# Building a minibinder along the edge of an LprI family protein

How does a small protein hold a surface made of exposed backbone, greasy side chains and charges of both signs? Each needs a different partner, and any polar group stripped of water must be compensated. That was the problem posed by a strand and its neighbouring helices on a lysozyme inhibitor LprI family protein from Paraburkholderia.

The target sequence was: TPASLRSERPASRETAVHLHAKRVSSFHELRMQDVVDEKSAKSPSCKARLEKKIAAWKKRRDASCKKSAEAENGGGSIVPMEIAACQAAETDRMAKIVGASQRCN

The starting binder, 80 residues long, was: MSDAEFKSLLREIDRILSAFGITPEEGELAEEGGKWKLYVLAKSEKYSSLPPEAAEKLRALARKYGIDPSNVEIELVPAQ

Every structure and binding outcome here was predicted by computer, and none was measured in an experiment.

In the starting model, the binder's first strand paired with the target's strand, while its first helix lay over target Phe27 and Leu30 and formed salt bridges to target Arg23, Arg31 and Asp34. A script chose the edits, all on the binder, and applied each round to the best design so far, the reference.

## 1. p.Asp14Trp + p.Leu76Ile

Here p.Asp14Trp + p.Leu76Ile sharply lowered predicted binding. Binder Asp14, in the first helix, had touched target Phe27 and paired with target Arg31. Tryptophan also reached target Asp34, but it gave up the salt bridge and the pose shifted. Position 76, in the third strand, made no steady contact either way. The lost charge pair was the likelier cause, and the starting design remained the reference.

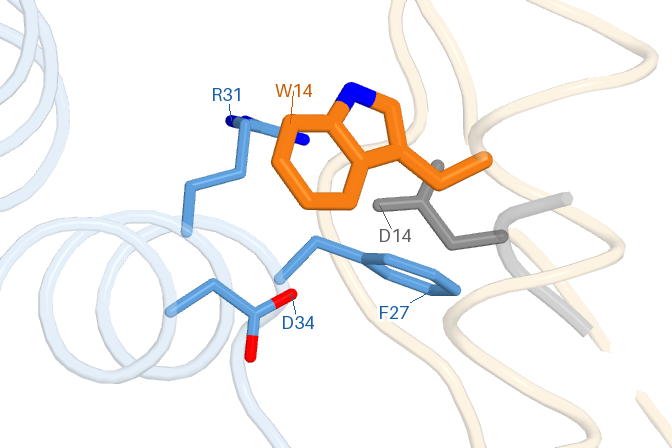
The p.Asp14Trp edit beside target Phe27, Arg31 and Asp34, with the old side chain gray, the new one orange and target residues blue. Only one of the repeated predictions is pictured each time, with dashes for its possible hydrogen bonds; the text follows the consensus of the predictions, so the two can differ.

## 2. p.Arg11Gln

With p.Arg11Gln, the binder's modelled hold on the target loosened. Arginine had reached from the first helix across target Leu30 to a salt bridge with target Asp34. Glutamine offered that aspartate only a neutral hydrogen bond, and the binder shifted. Binder Lys7 found target Asp37, but apparently could not replace the original charge pair. The edit was dropped.

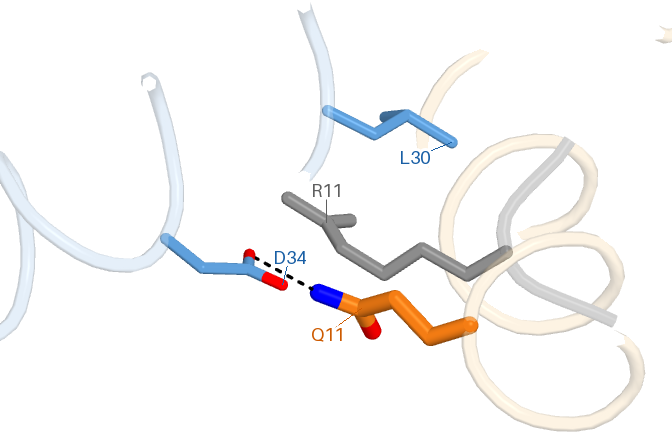
The p.Arg11Gln edit near target Leu30 and Asp34.

## 3. p.Glu28Tyr + p.Ala30Val

What happened with p.Glu28Tyr + p.Ala30Val was that predicted binding went up. Both positions lay in the binder's first strand. Glu28 had paired with target Lys22; tyrosine instead spread over target Val17, His18, Ala21 and Val24 and hydrogen-bonded to target Glu14. Val30 settled against target Ala21 as the pose adjusted.

Burying a ring while satisfying its hydroxyl plausibly outweighed an exposed salt bridge, though the two edits shared the credit. This became the reference.

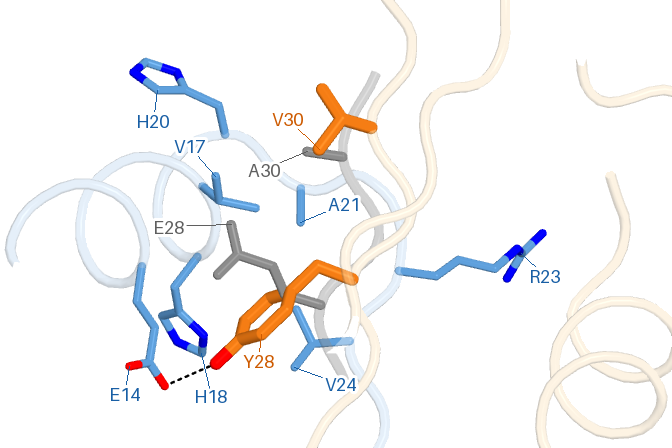
The p.Glu28Tyr + p.Ala30Val edits among target Glu14, Val17, His18, Ala21 and Val24.

## 4. p.Arg11Leu + p.Ile13Leu

The pair p.Arg11Leu + p.Ile13Leu left the computed hold looser than the reference's. In the first helix, Leu13 made fuller contact with target Phe27, and Leu11 rested against target Leu30 and Asp34. But leucine could not answer the aspartate's charge, which probably cost more than the packing returned. Neither edit was kept.

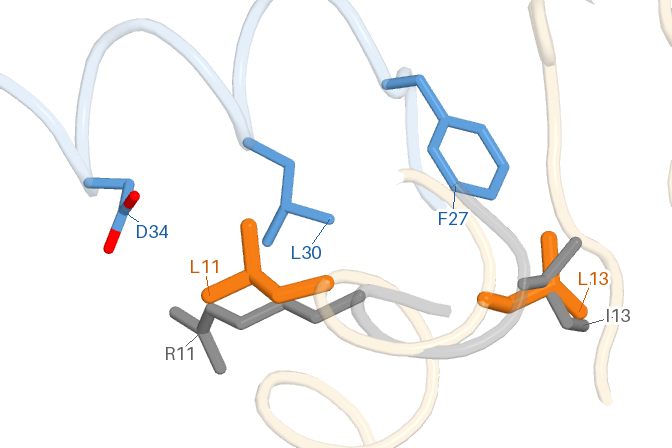
The p.Arg11Leu + p.Ile13Leu edits beside target Phe27, Leu30 and Asp34.

## 5. p.Phe6Tyr + p.Leu10Phe

Here p.Phe6Tyr + p.Leu10Phe reduced predicted binding. Both enlarged the first helix's contact face. Tyr6 added hydrogen bonds to the target backbone at Val24 and Ser25, and Phe10 touched target Ser25 as well as Phe27. Meanwhile, binder Lys7 and Arg11 lost target Leu30. The extra bulk may have disturbed how the helix sat, and the reference stood.

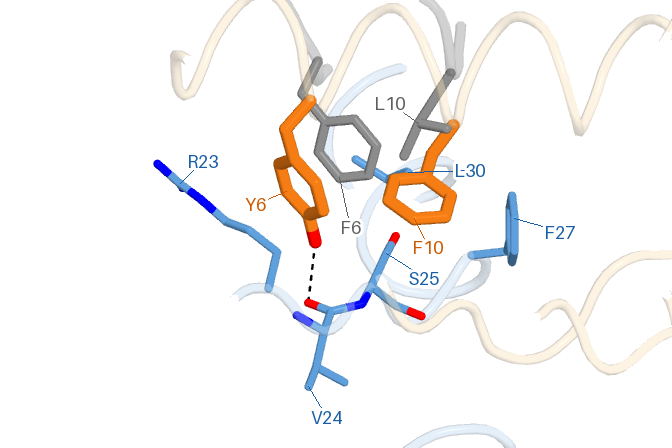
The p.Phe6Tyr + p.Leu10Phe edits near target Arg23, Val24, Ser25 and Phe27.

## 6. p.Met1Trp + p.Leu41His

With p.Met1Trp + p.Leu41His, the predicted grip weakened. The binder's first residue kept its backbone hydrogen bond to target Arg23. In the second strand, Leu41 had grazed target Glu14, whereas histidine made no lasting contact. Binder Tyr28 also lost its hydrogen bond to that glutamate, and binder Glu73 its salt bridge to target Arg13. Those indirect losses may explain the result. Both edits were discarded.

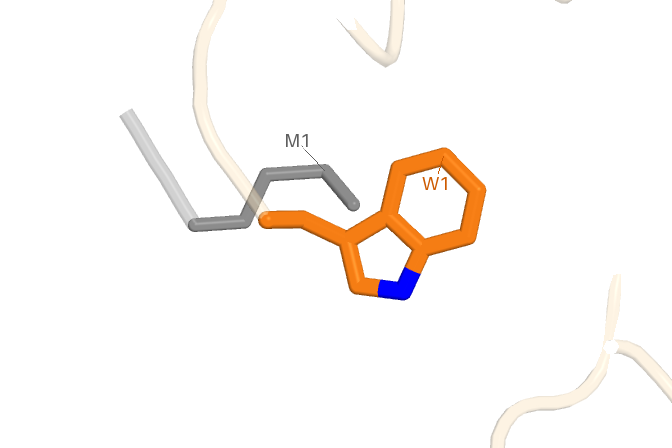
The p.Met1Trp edit, with no target residue close enough to be drawn.

## 7. p.Met1Asp + p.Arg11Leu

With p.Met1Asp + p.Arg11Leu, computed binding went down. Leu11 again forfeited the salt bridge to target Asp34. The pose also moved, and binder residues 1, 3 and 6 all let go of target Arg23. The first helix had apparently loosened at both charge anchors, so either edit could have contributed. The reference was unchanged.

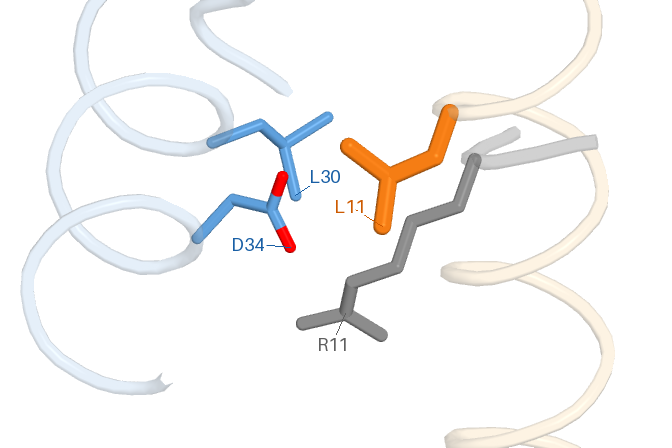
The p.Arg11Leu edit beside target Leu30 and Asp34.

## 8. p.Gly27His

The edit p.Gly27His left the predicted hold far looser than the reference's. Binder Gly27 had sat in the paired strand, hydrogen-bonded backbone to backbone with target Ser25. With histidine, no reliable bound arrangement emerged, so there were no new contacts to interpret. Most likely a ring did not fit where glycine had needed only a hydrogen. Glycine stayed.

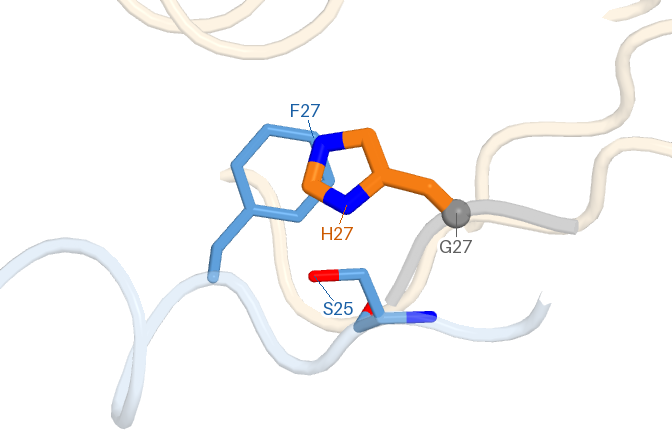
The p.Gly27His variant laid onto the reference's pose, near target Ser25 and Phe27.

## 9. p.Glu26Arg

Here p.Glu26Arg raised predicted binding. Glutamate at this first-strand position had only brushed the target. Arginine formed a salt bridge with target Glu14 and leaned against target Ala84. As a lone edit, it earned the credit, probably because a long, positive side chain could both reach the acid and complement it. It was carried into the new reference.

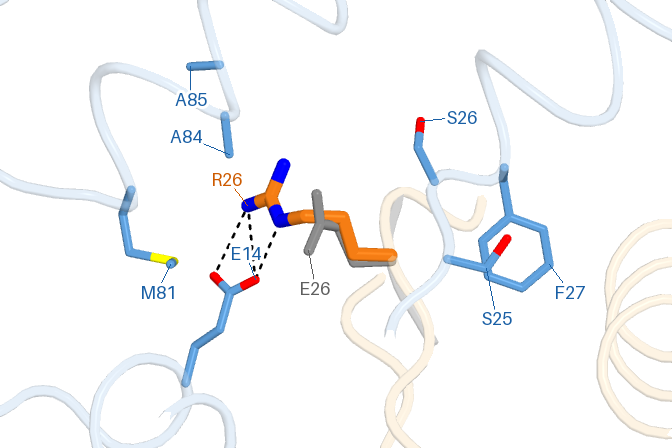
The p.Glu26Arg edit with target Glu14, Met81 and Ala84 nearby.

## 10. p.Tyr28Glu + p.Leu41Met

With p.Tyr28Glu + p.Leu41Met, the modelled hold loosened greatly. Glu28 recovered its old salt bridge to target Lys22 but abandoned target Glu14, Val17, His18 and Ala21. Met41 found no steady partner. As the pose shifted, binder Arg26 lost target Glu14 too, suggesting that the tyrosine had helped position its neighbours. The pair was rejected.

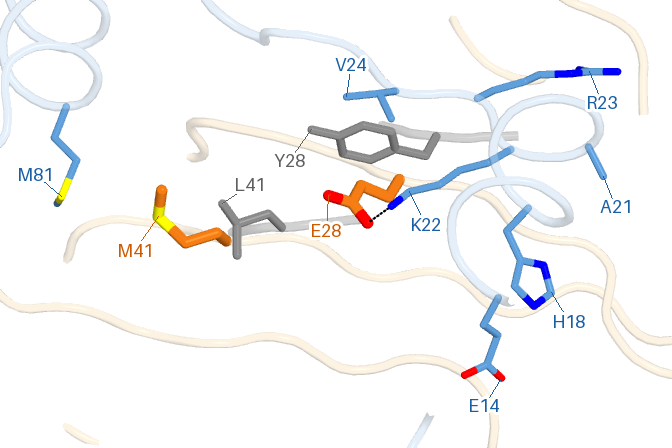
The p.Tyr28Glu + p.Leu41Met edits near target Glu14, His18, Lys22 and Val24.

## 11. p.Arg26Glu + p.Tyr28Glu

Under p.Arg26Glu + p.Tyr28Glu, predicted binding fell. Both positions had returned to their starting residues: Glu26 touched target Val24, Glu28 paired with target Lys22, and the binder shifted. Neither engaged target Glu14, as one would expect of like charges. Restoring the lysine pairing again seemed poor compensation, and the reference kept Arg26 and Tyr28.

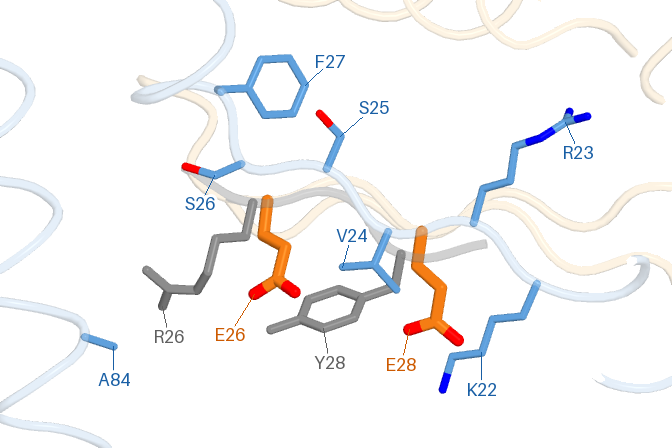
The p.Arg26Glu + p.Tyr28Glu edits beside target Lys22, Val24 and Ala84.

## 12. p.Lys7Gly + p.Leu41Phe

The pair p.Lys7Gly + p.Leu41Phe left the computed hold tighter than the reference's. Gly7 surrendered the lysine's contact with target Leu30. Phe41, however, covered target Arg13, Glu14 and Val17, which leucine had hardly reached, and binder Glu75 gained a salt bridge to target Arg13. A broad ring suits the hydrocarbon stems of charged side chains, so phenylalanine was the likelier contributor, although it was not tested alone. Both edits entered the reference.

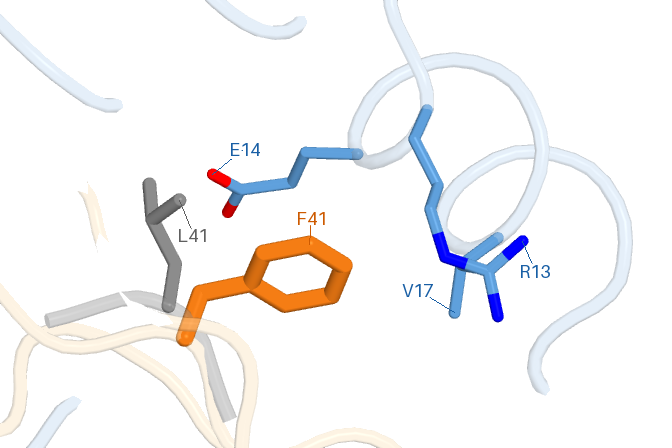
The p.Leu41Phe edit against target Arg13, Glu14 and Val17.

## 13. p.Lys35Arg + p.Ser49Thr

Here p.Lys35Arg + p.Ser49Thr kept predicted binding about steady. Binder position 35, in the second strand, and position 49, in a loop, had no persistent target contact before or after. These conservative swaps apparently gave the interface nothing to respond to, and they were not retained.

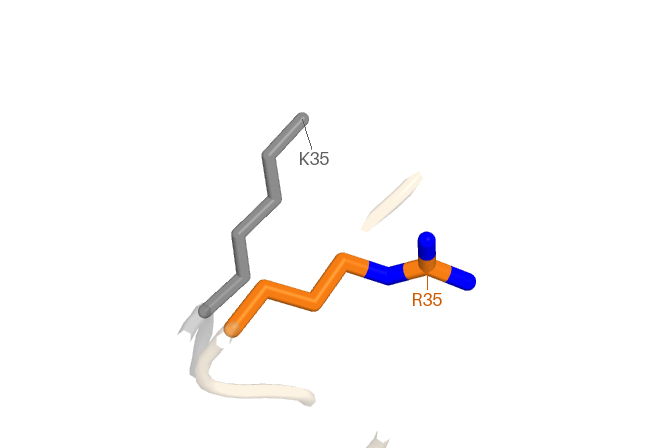
The p.Lys35Arg edit, with no target residue near enough to be drawn.

## 14. p.Gly27Leu + p.Phe41Arg

With p.Gly27Leu + p.Phe41Arg, the predicted hold slackened severely. Leu27 kept the backbone bond to target Ser25 and touched target Phe27, but binder Val40 lost that ring and binder Glu25 lost its hydrogen bond to target His28. Arg41 gained a salt bridge to target Glu14 while uncovering target Arg13 and Val17. Crowding at 27 and lost coverage at 41 could both have mattered. The reference stood.

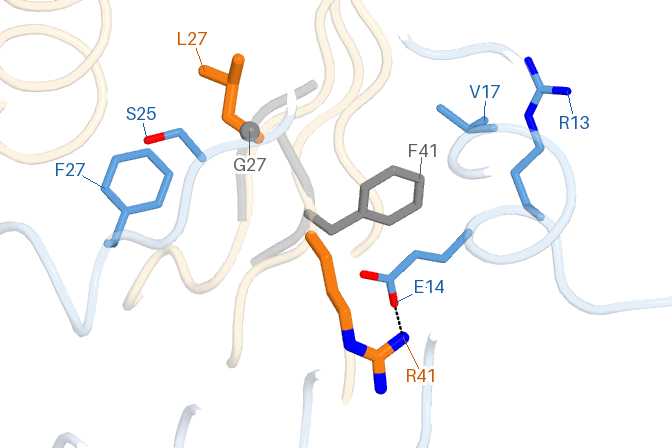
The p.Gly27Leu + p.Phe41Arg edits near target Arg13, Glu14, Val17, Ser25 and Phe27.

## 15. p.Arg26Tyr + p.Trp36Phe

What followed p.Arg26Tyr + p.Trp36Phe was a steep drop in computed binding. Tyr26 lay along target Met81, Ala84, Ala85 and Ala88, but the salt bridge to target Glu14 was gone. In the second strand, Phe36 scarcely reached target Lys22, which tryptophan had rested against. The pose moved, and binder Tyr28 left target Glu14 and Val17. The new hydrophobic contacts seemingly could not repay these losses, and neither edit survived.

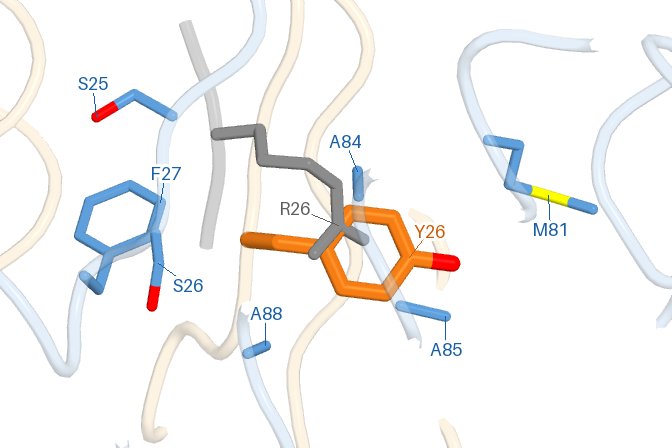
The p.Arg26Tyr edit alongside target Met81, Ala84, Ala85 and Ala88.

## 16. p.Leu10Phe + p.Tyr28His

The pair p.Leu10Phe + p.Tyr28His left the modelled hold much looser than the reference's. His28 preserved the hydrogen bond to target Glu14, but its smaller ring missed target Ala21 and Val24. Phe10 traded target Leu30 for Ser25, and binder Phe41 slipped off target Val17. The hydrogen bond alone may have been insufficient, though Phe10 had also appeared in an earlier setback. Both edits were set aside.

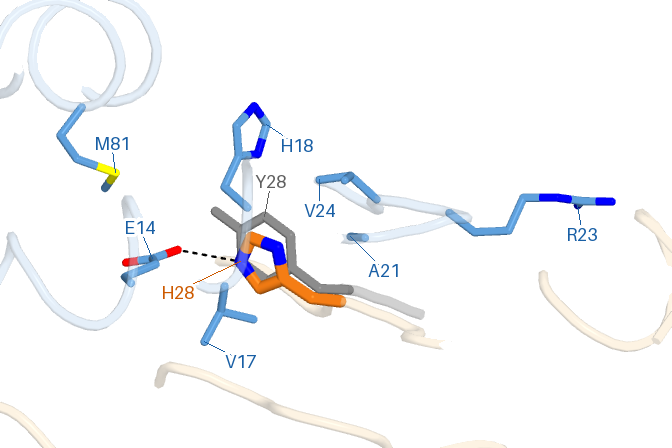
The p.Tyr28His edit among target Glu14, Val17, His18, Ala21 and Val24.

## What the predictions favored

The best design came from round 12 and carried p.Lys7Gly + p.Glu26Arg + p.Glu28Tyr + p.Ala30Val + p.Leu41Phe. Its interface was modelled with confidence, and its predicted binding was far better than the start's.

Its sequence was: MSDAEFGSLLREIDRILSAFGITPERGYLVEEGGKWKLYVFAKSEKYSSLPPEAAEKLRALARKYGIDPSNVEIELVPAQ

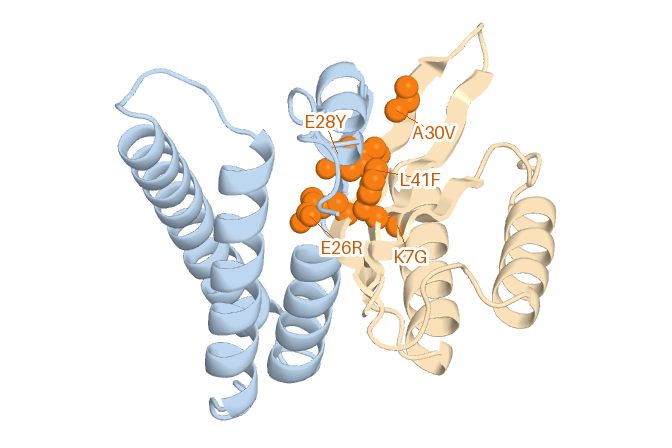
The whole final complex, with the target pale blue, the binder pale orange and side chains that differ from the start shown as orange spheres.

The predictions favored a binder strand paired with the target's backbone, with glycine at binder position 27. Beside it, they favored a long positive side chain at 26 for target Glu14, and a large aromatic with a hydrogen-bond donor at 28 to span the surface from that glutamate to target Val24. Binder Phe41 covered target Arg13 and Val17, Val30 met target Ala21, and Trp36 met target Lys22, though none was tested alone.

On the binder's helix, the models preferred Arg11 opposite target Asp34, Asp14 opposite target Arg31, and a moderately sized Leu10 over target Phe27 and Leu30. They argued against side chains at binder position 27, acids at 26 or 28, extra bulk at 10, and trading these charge pairs for hydrophobic contact.